The target is a 4'-phosphopantetheinyl transferase domain-containing protein from Bacillota.

Target sequence: MKLYTINTEPLRILDIFETRIKELPEVRATKARGYRLAKDRALSLGAGLLLNQALRESGIDPVTAEFDATEGKKPRLTKHPDFHFSISHSEAFAILGVGDAPVGVDIEKISPVPLDIARQYFFKGEYTYLMALPEAQRTLGFYRLWTLKESFMKAVGLGFQLPLNQFEIIMTAPIQVKQQVNRHDYAFTEYQTLPDYCISSCEQL

Starting nanobody binder, numbered sequentially along the chain: QVQLVESGGGLVQAGGSLRLSCAASGFTFVFAKMYWYRQAPGKEREWVAAIGAINDSAEYADSVKGRFTISRDNAKNTVYLQMNSLKPEDTAVYYCYVFRDTDYWGQGTQVTVSA

In silico complex, binder last:
């Protein structure tokens, strides 16, 4: 699994946006142009640029690539079933994960959070783990769990439909998951390249 | 299944108020950033407001700041749009929206503001 990252703040500048949007296929360019806020347009464009880069590095022409983006389904390439990808963005950054098997990625900007949310919605063992951390580390612990859980949900391909309390992230080295959603095994990676963000990936083994 | 169902639209005179609701199901609502969009006849769909996941941080399009308020009730899995001081140019179909790897749109609710 390979992770791609782009800072989209420069893409908020109209001249740069208009130059770079020409690199996208018309369907994706039309979607990116449809966002009224410079921030949202930049995130959509940035995700498209990362996908073009990954397609080219995989020997796939981004101009002719055909996507199935059926509502309620994770986007996929129709003619390249072995090209698995996952997109996430938060604030200034977009990320893309690519692999030969199902992958999921998640990025979240770290901000204050009421930890009672973890008590209500995370697995009980995860909440116990959070409350065992020193208080100064609990917000980071929450975002680590949240991005790891989201990356798993995306890798499984059920997305929003998988309840967060149906599986448990085990905060060991390496990170593990206890789950009964399927018979597959999963590997996790955390990325510390952006200190104000949590970034996690999950890949099916 | 992810479902988003809007309600509360209708006909109202300029200067009036409406409250839109979007009932969400099929996902863990508190972890989702929720959006309102609108589409006037013959125009492209445009963003109106957003409310953040986890916390209730709100963002607004310039055209509605000070008149519209987005809110959420996590216990009811519902996002709201309180629309005050309505203008004829607010006439549109209003859509609830959430993104996770793909777009999820509601069916929309019509808001018509007469002069």

All structures and binding effects here are a model's predictions, untested by experiment.

## Step 1: Position 28

What happens when the binder's Thr28, in CDR1, changes to Asn?

Prediction: Modelled binding stays about the same. Thr28 rests against the target's Tyr121 and Leu164, while Asn keeps Leu164 and hydrogen-bonds to the backbone of Leu162. Other contacts come and go, perhaps cancelling out. The starting design remains the template, the best design so far, on which each step builds.

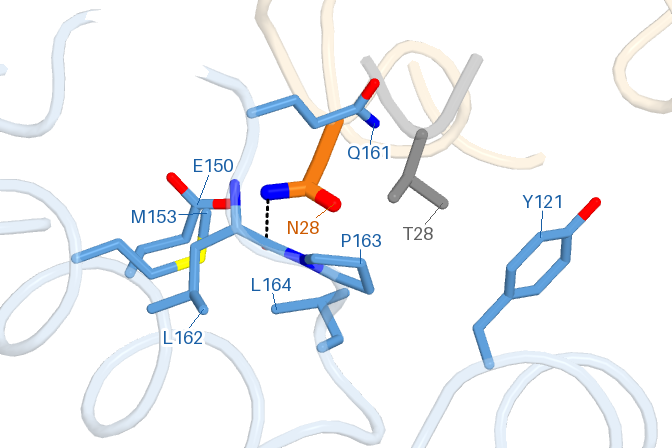
Thr28 to Asn near target Tyr121, Leu162 and Leu164, with the old side chain gray, the new one orange and target residues blue. These views use one predicted model apiece and draw its polar contacts as dashes; the text counts only contacts that most of the models share.

## Step 2: Position 100

How does the binder respond to Arg100 to Phe, in CDR3?

Prediction: The modelled interaction gets stronger. Arg forms a salt bridge with the target's Glu150 but brings its positive charge close to Lys154. Phe lies against Glu150, Met153, Lys154, Gly159 and Phe160. Broader packing without charge repulsion probably outweighs the lost salt bridge. Phe100 joins the template.

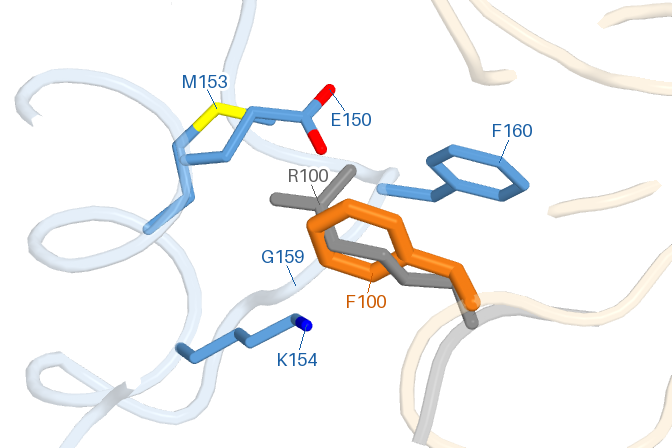
Arg100 to Phe among target Glu150, Met153, Lys154 and Phe160.

## Step 3: Positions 27 and 101

What comes of pairing Phe27 to Tyr, in CDR1, with Asp101 to Glu, in CDR3?

Prediction: The binder is about as likely to bind as before, by the model. Either ring at position 27 meets the target's Phe160. The longer Glu keeps Asp's contact with target Lys74 and also reaches Lys154, with no net benefit for the pair. Neither substitution is kept.

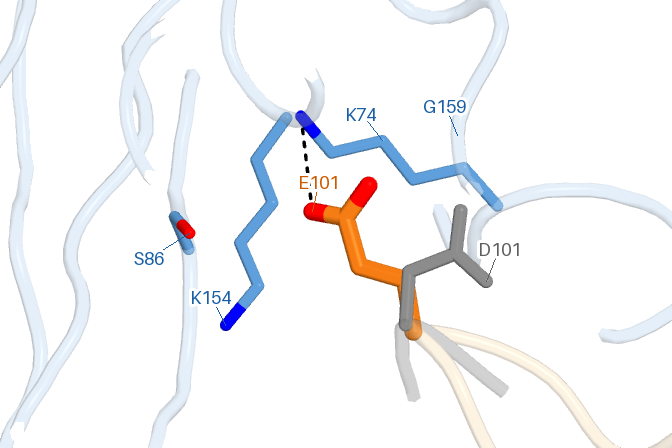
Asp101 to Glu beside target Lys74 and Lys154.

## Step 4: Positions 28 and 31

How does CDR1 fare with Thr28 to Val and Phe31 to Tyr?

Prediction: The pair is predicted to impair binding severely. Phe31 sits among the target's Ile117, Tyr121, Phe122, Phe142, Trp146 and Leu164. Of these, Tyr retains only Trp146 and Leu164, adding Met153 and a hydrogen bond to Leu164's backbone. Val28 trades Tyr121 and Leu164 for Pro163 and a backbone hydrogen bond with Phe160. The hydrophobic pocket may reject Tyr's hydroxyl, though either substitution could be responsible. Both are dropped.

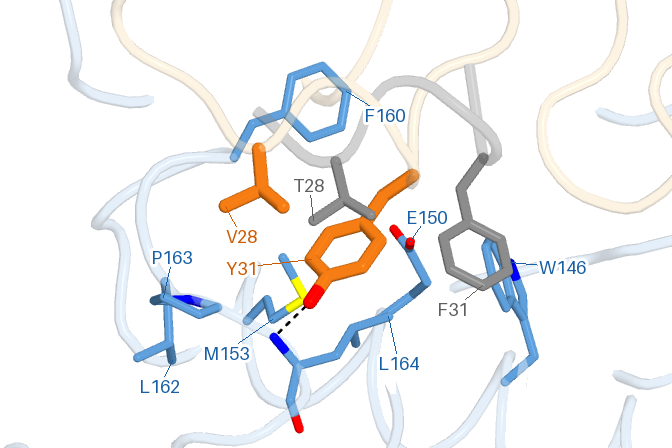
Phe31 to Tyr and Thr28 to Val near target Trp146, Met153, Pro163 and Leu164.

## Step 5: Position 28

What does Thr28 to Phe do on its own?

Prediction: The modelled interaction weakens. The ring touches the target's Pro163 and Leu164 but gives up Tyr121. Binder Phe31 also loses target Phe142, and binder Phe100 loses Glu150, suggesting that the extra bulk unsettles nearby packing. The template keeps Thr28.

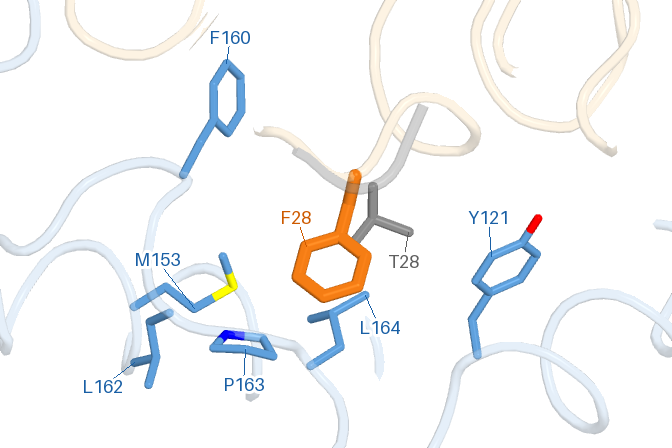
Thr28 to Phe beside target Tyr121, Pro163 and Leu164.

## Step 6: Positions 26 and 59

What follows from Gly26 to Met, in CDR1, with Glu59 to Leu, in CDR2?

Prediction: Binding becomes less likely, by the model. Met, like Gly, only grazes the target's Phe160 and Gln161, and Leu loses Glu's faint contact with Leu37. Binder Thr28 and Phe31 both leave target Tyr121. Replacing a flexible glycine might reshape CDR1, but the contacts do not settle the cause. The template is unchanged.

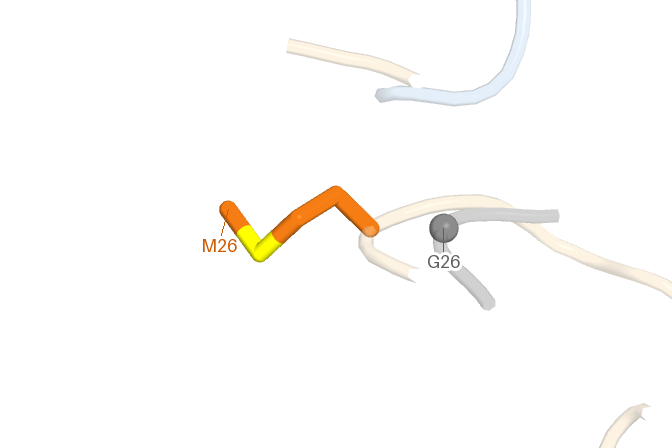
Gly26 to Met, with no target residue close enough to be drawn.

## Step 7: Positions 100 and 101

What if CDR3 takes both Phe100 to Tyr and Asp101 to Glu?

Prediction: Together they are predicted to improve binding. Tyr loses the target's Met153 but keeps Phe's other contacts and hydrogen-bonds to Glu150. Glu101 reaches Lys154 as well as Lys74, and binder Lys33 gains a salt bridge with target Asp40. An uncharged ring able to bond with Glu150 seems well suited here, although neither substitution is tested alone. Both enter the template.

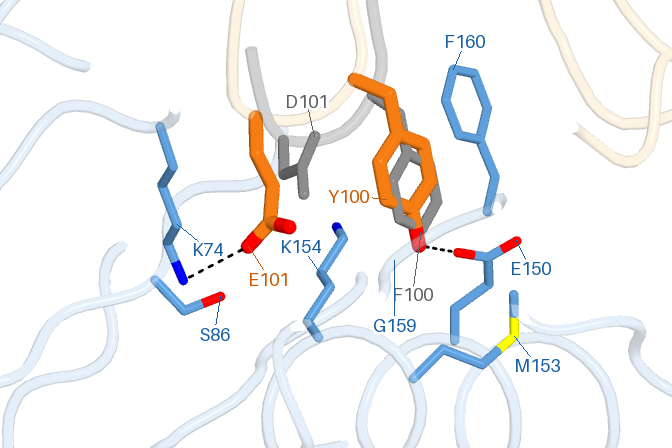
Phe100 to Tyr and Asp101 to Glu with target Lys74, Glu150, Lys154 and Phe160.

## Step 8: Position 104

What is the effect of Tyr104 to Leu, in CDR3?

Prediction: This substitution impairs predicted binding. Tyr lies against the target's Phe160, whereas Leu contacts Glu71 instead, and binder Phe31 loses target Tyr121. New hydrogen bonds from binder Glu101 and Trp105 apparently cannot make up for the lost aromatic packing. Tyr104 stays.

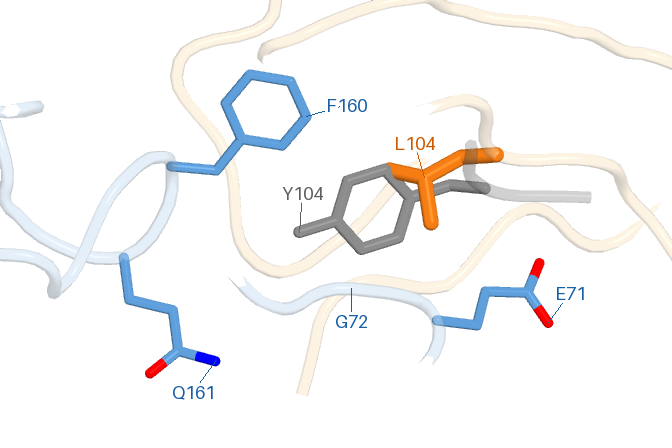
Tyr104 to Leu near target Glu71 and Phe160.

## Step 9: Positions 28 and 56

Where does Thr28 to Asn lead when combined with Asp56 to Gly, in CDR2?

Prediction: The binder is more likely to bind, by the model. Asn gives up Thr's contact with the target's Tyr121, keeps Leu164, and hydrogen-bonds to the backbone of Phe160 and Leu162. Its small amide seems to suit this loop's exposed backbone. Neither Asp56 nor Gly56 holds a steady contact, though binder Ile54 gains target Pro114. Asn28 alone made no clear difference in step 1, so the gain may depend on Gly56 or on the altered CDR3. The template takes both substitutions.

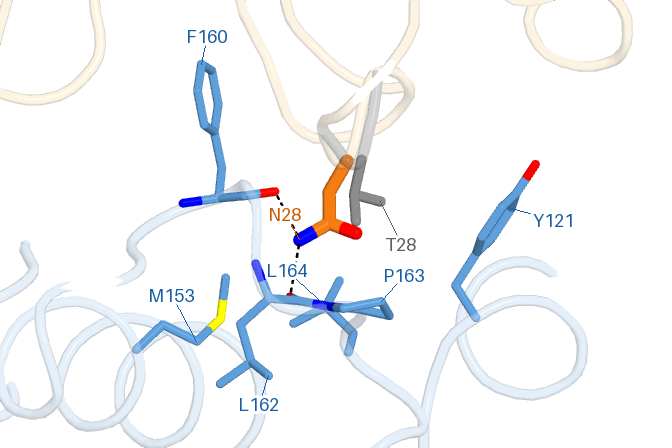
Thr28 to Asn alongside target Phe160, Leu162 and Leu164.

## Step 10: Positions 27 and 35

How do Phe27 to Val and Tyr35 to Arg, both in CDR1, affect the complex?

Prediction: The modelled interaction gets weaker. Val still touches the target's Phe160, but binder Tyr104 no longer does. Binder Tyr35 only brushes target Asp40, and Arg finds no lasting partner. The smaller Val may loosen the cluster around Phe160, though the two effects cannot be separated. Neither is carried forward.

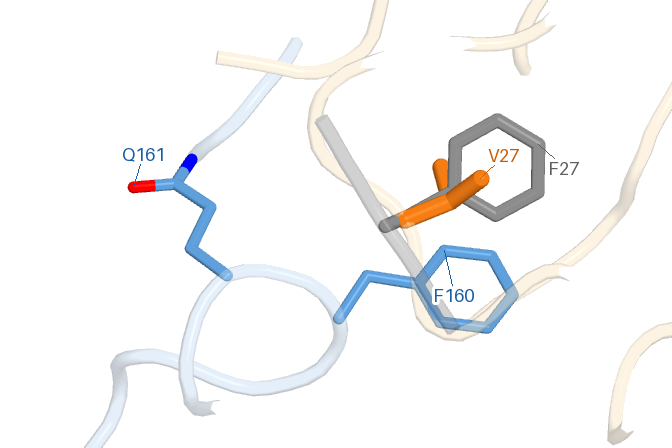
Phe27 to Val next to target Phe160 and Gln161.

## Step 11: Position 100

What does the template make of Tyr100 to Arg, the starting residue?

Prediction: Modelled binding becomes much weaker. Arg replaces the hydrogen bond to the target's Glu150 with a salt bridge, but loses Gly159 and again puts positive charge near Lys154. Binder Asn28 also loses its hydrogen bonds to target Phe160. As in step 2, the site appears to prefer an uncharged ring. Tyr100 remains.

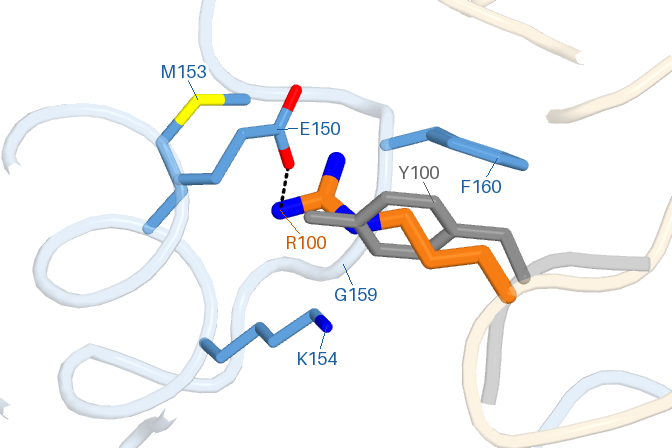
Tyr100 to Arg near target Glu150, Lys154 and Gly159.

## Step 12: Position 54

What happens with Ile54 to Gln, in CDR2?

Prediction: The change is predicted to impair binding. Ile nestles among the target's Val113, Pro114, Ile117, Phe142 and Trp146, while Gln retains only Ile117. A polar amide is probably a poor match for this hydrophobic patch. The template keeps Ile54.

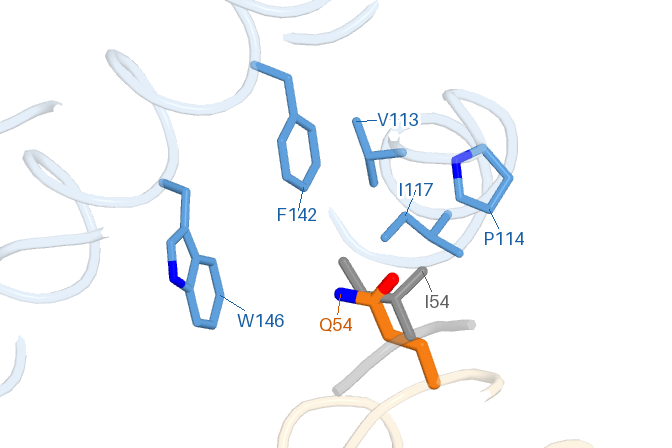
Ile54 to Gln at target Val113, Ile117, Phe142 and Trp146.

## Step 13: Positions 35 and 54

And what of Tyr35 to Leu, in CDR1, together with Ile54 to Ala?

Prediction: This binder is less likely to bind, by the model. Of the patch that Ile covers, Ala scarcely reaches even the target's Ile117. Leu35 loses Tyr's marginal contact with target Asp40. Taken with step 12, this suggests that position 54 needs bulk as well as hydrophobicity, though Leu35 may contribute. Both are discarded.

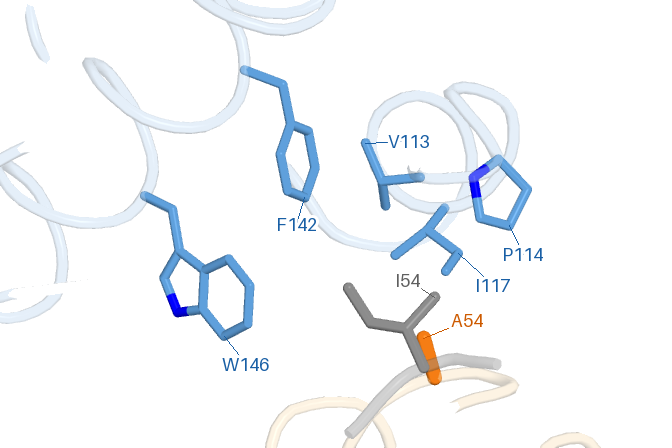
Ile54 to Ala facing target Ile117, Phe142 and Trp146.

## Step 14: Position 101

How does Glu101 to Leu play out in CDR3?

Prediction: The modelled interaction weakens sharply. Glu lies against the target's Lys74 and Lys154, while Leu keeps Lys74 and swaps Lys154 for Gly159. Binder Asn28 also loses its hydrogen bonds to target Phe160. Negative charge probably suits the flanking lysines, even without a distinct salt bridge. Glu101 stays.

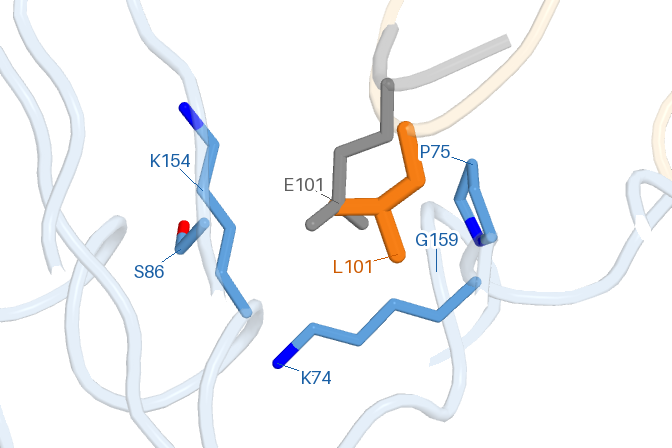
Glu101 to Leu with target Lys74, Lys154 and Gly159.

## Step 15: Position 100

What results from Tyr100 to Pro?

Prediction: Binding is far less likely, by the model. Tyr's contacts with the target's Glu150, Lys154, Gly159 and Phe160 all vanish. Pro instead lies against target Tyr35, with backbone hydrogen bonds to that residue and target Lys31. Proline lacks the aromatic ring and constrains the backbone, which may reposition CDR3. The template retains Tyr100.

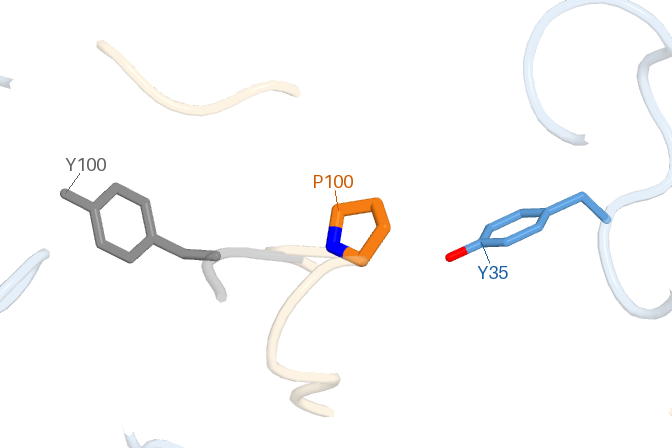
Tyr100 to Pro near target Tyr35, with the old binder laid onto the new pose.

## Step 16: Position 27

What does Phe27 to Ile do in CDR1?

Prediction: It is predicted to impair binding. Ile still meets the target's Phe160, but binder Val2, Asn28 and Tyr104 all stop packing against that residue. A ring at position 27 may organize these neighbors, consistent with the results for the pairs containing Tyr27 and Val27. Phe27 stays.

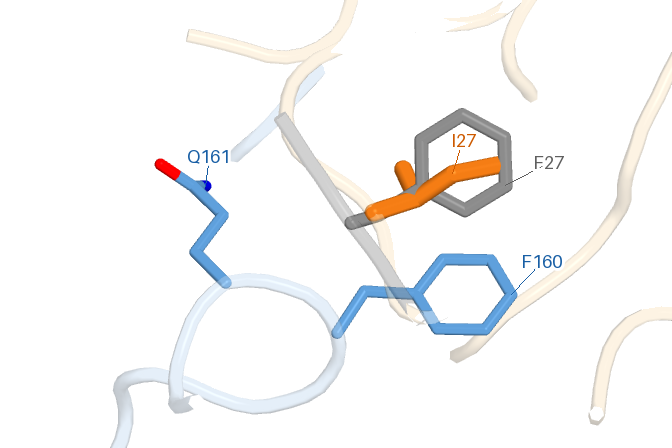
Phe27 to Ile beside target Phe160 and Gln161.

## What this target wants

The best design is the template from step 9, carrying Thr28 to Asn, Asp56 to Gly, Arg100 to Tyr and Asp101 to Glu. It is predicted to bind far better than the start, with a confidently modelled interface.

Final sequence: QVQLVESGGGLVQAGGSLRLSCAASGFNFVFAKMYWYRQAPGKEREWVAAIGAINGSAEYADSVKGRFTISRDNAKNTVYLQMNSLKPEDTAVYYCYVFYETDYWGQGTQVTVSA

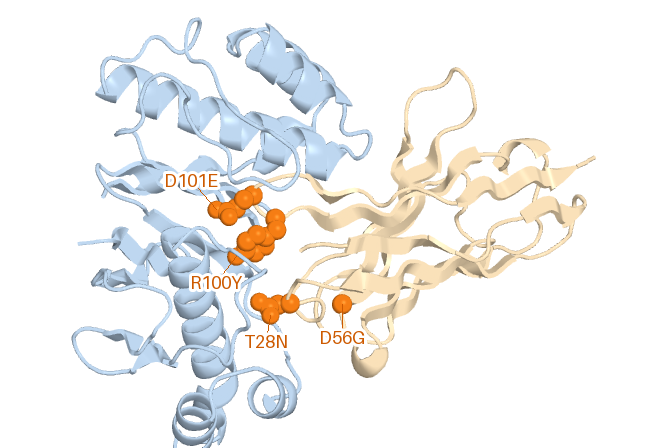
The whole final complex, with the target pale blue, the binder pale orange and side chains that differ from the start as orange spheres.

The predictions favor hydrophobic bulk from binder Phe31 and Ile54 against the target surface around Ile117, Phe142 and Trp146, and aromatic rings at binder positions 27 and 104 against target Phe160. At position 100 they favor an uncharged aromatic residue, with Tyr able to hydrogen-bond to target Glu150, and at 101 an acidic one beside target Lys74 and Lys154. Binder Asn28 suits the backbone of target Phe160 and Leu162, though its predicted benefit appears only alongside Gly56 and the altered CDR3.

They argue against Arg or Pro at binder position 100, Leu at 101 or 104, Phe at 28, Ile at 27 and Gln at 54. Val27, Tyr31 and Ala54 also look unfavorable, although each was tried only with a second substitution.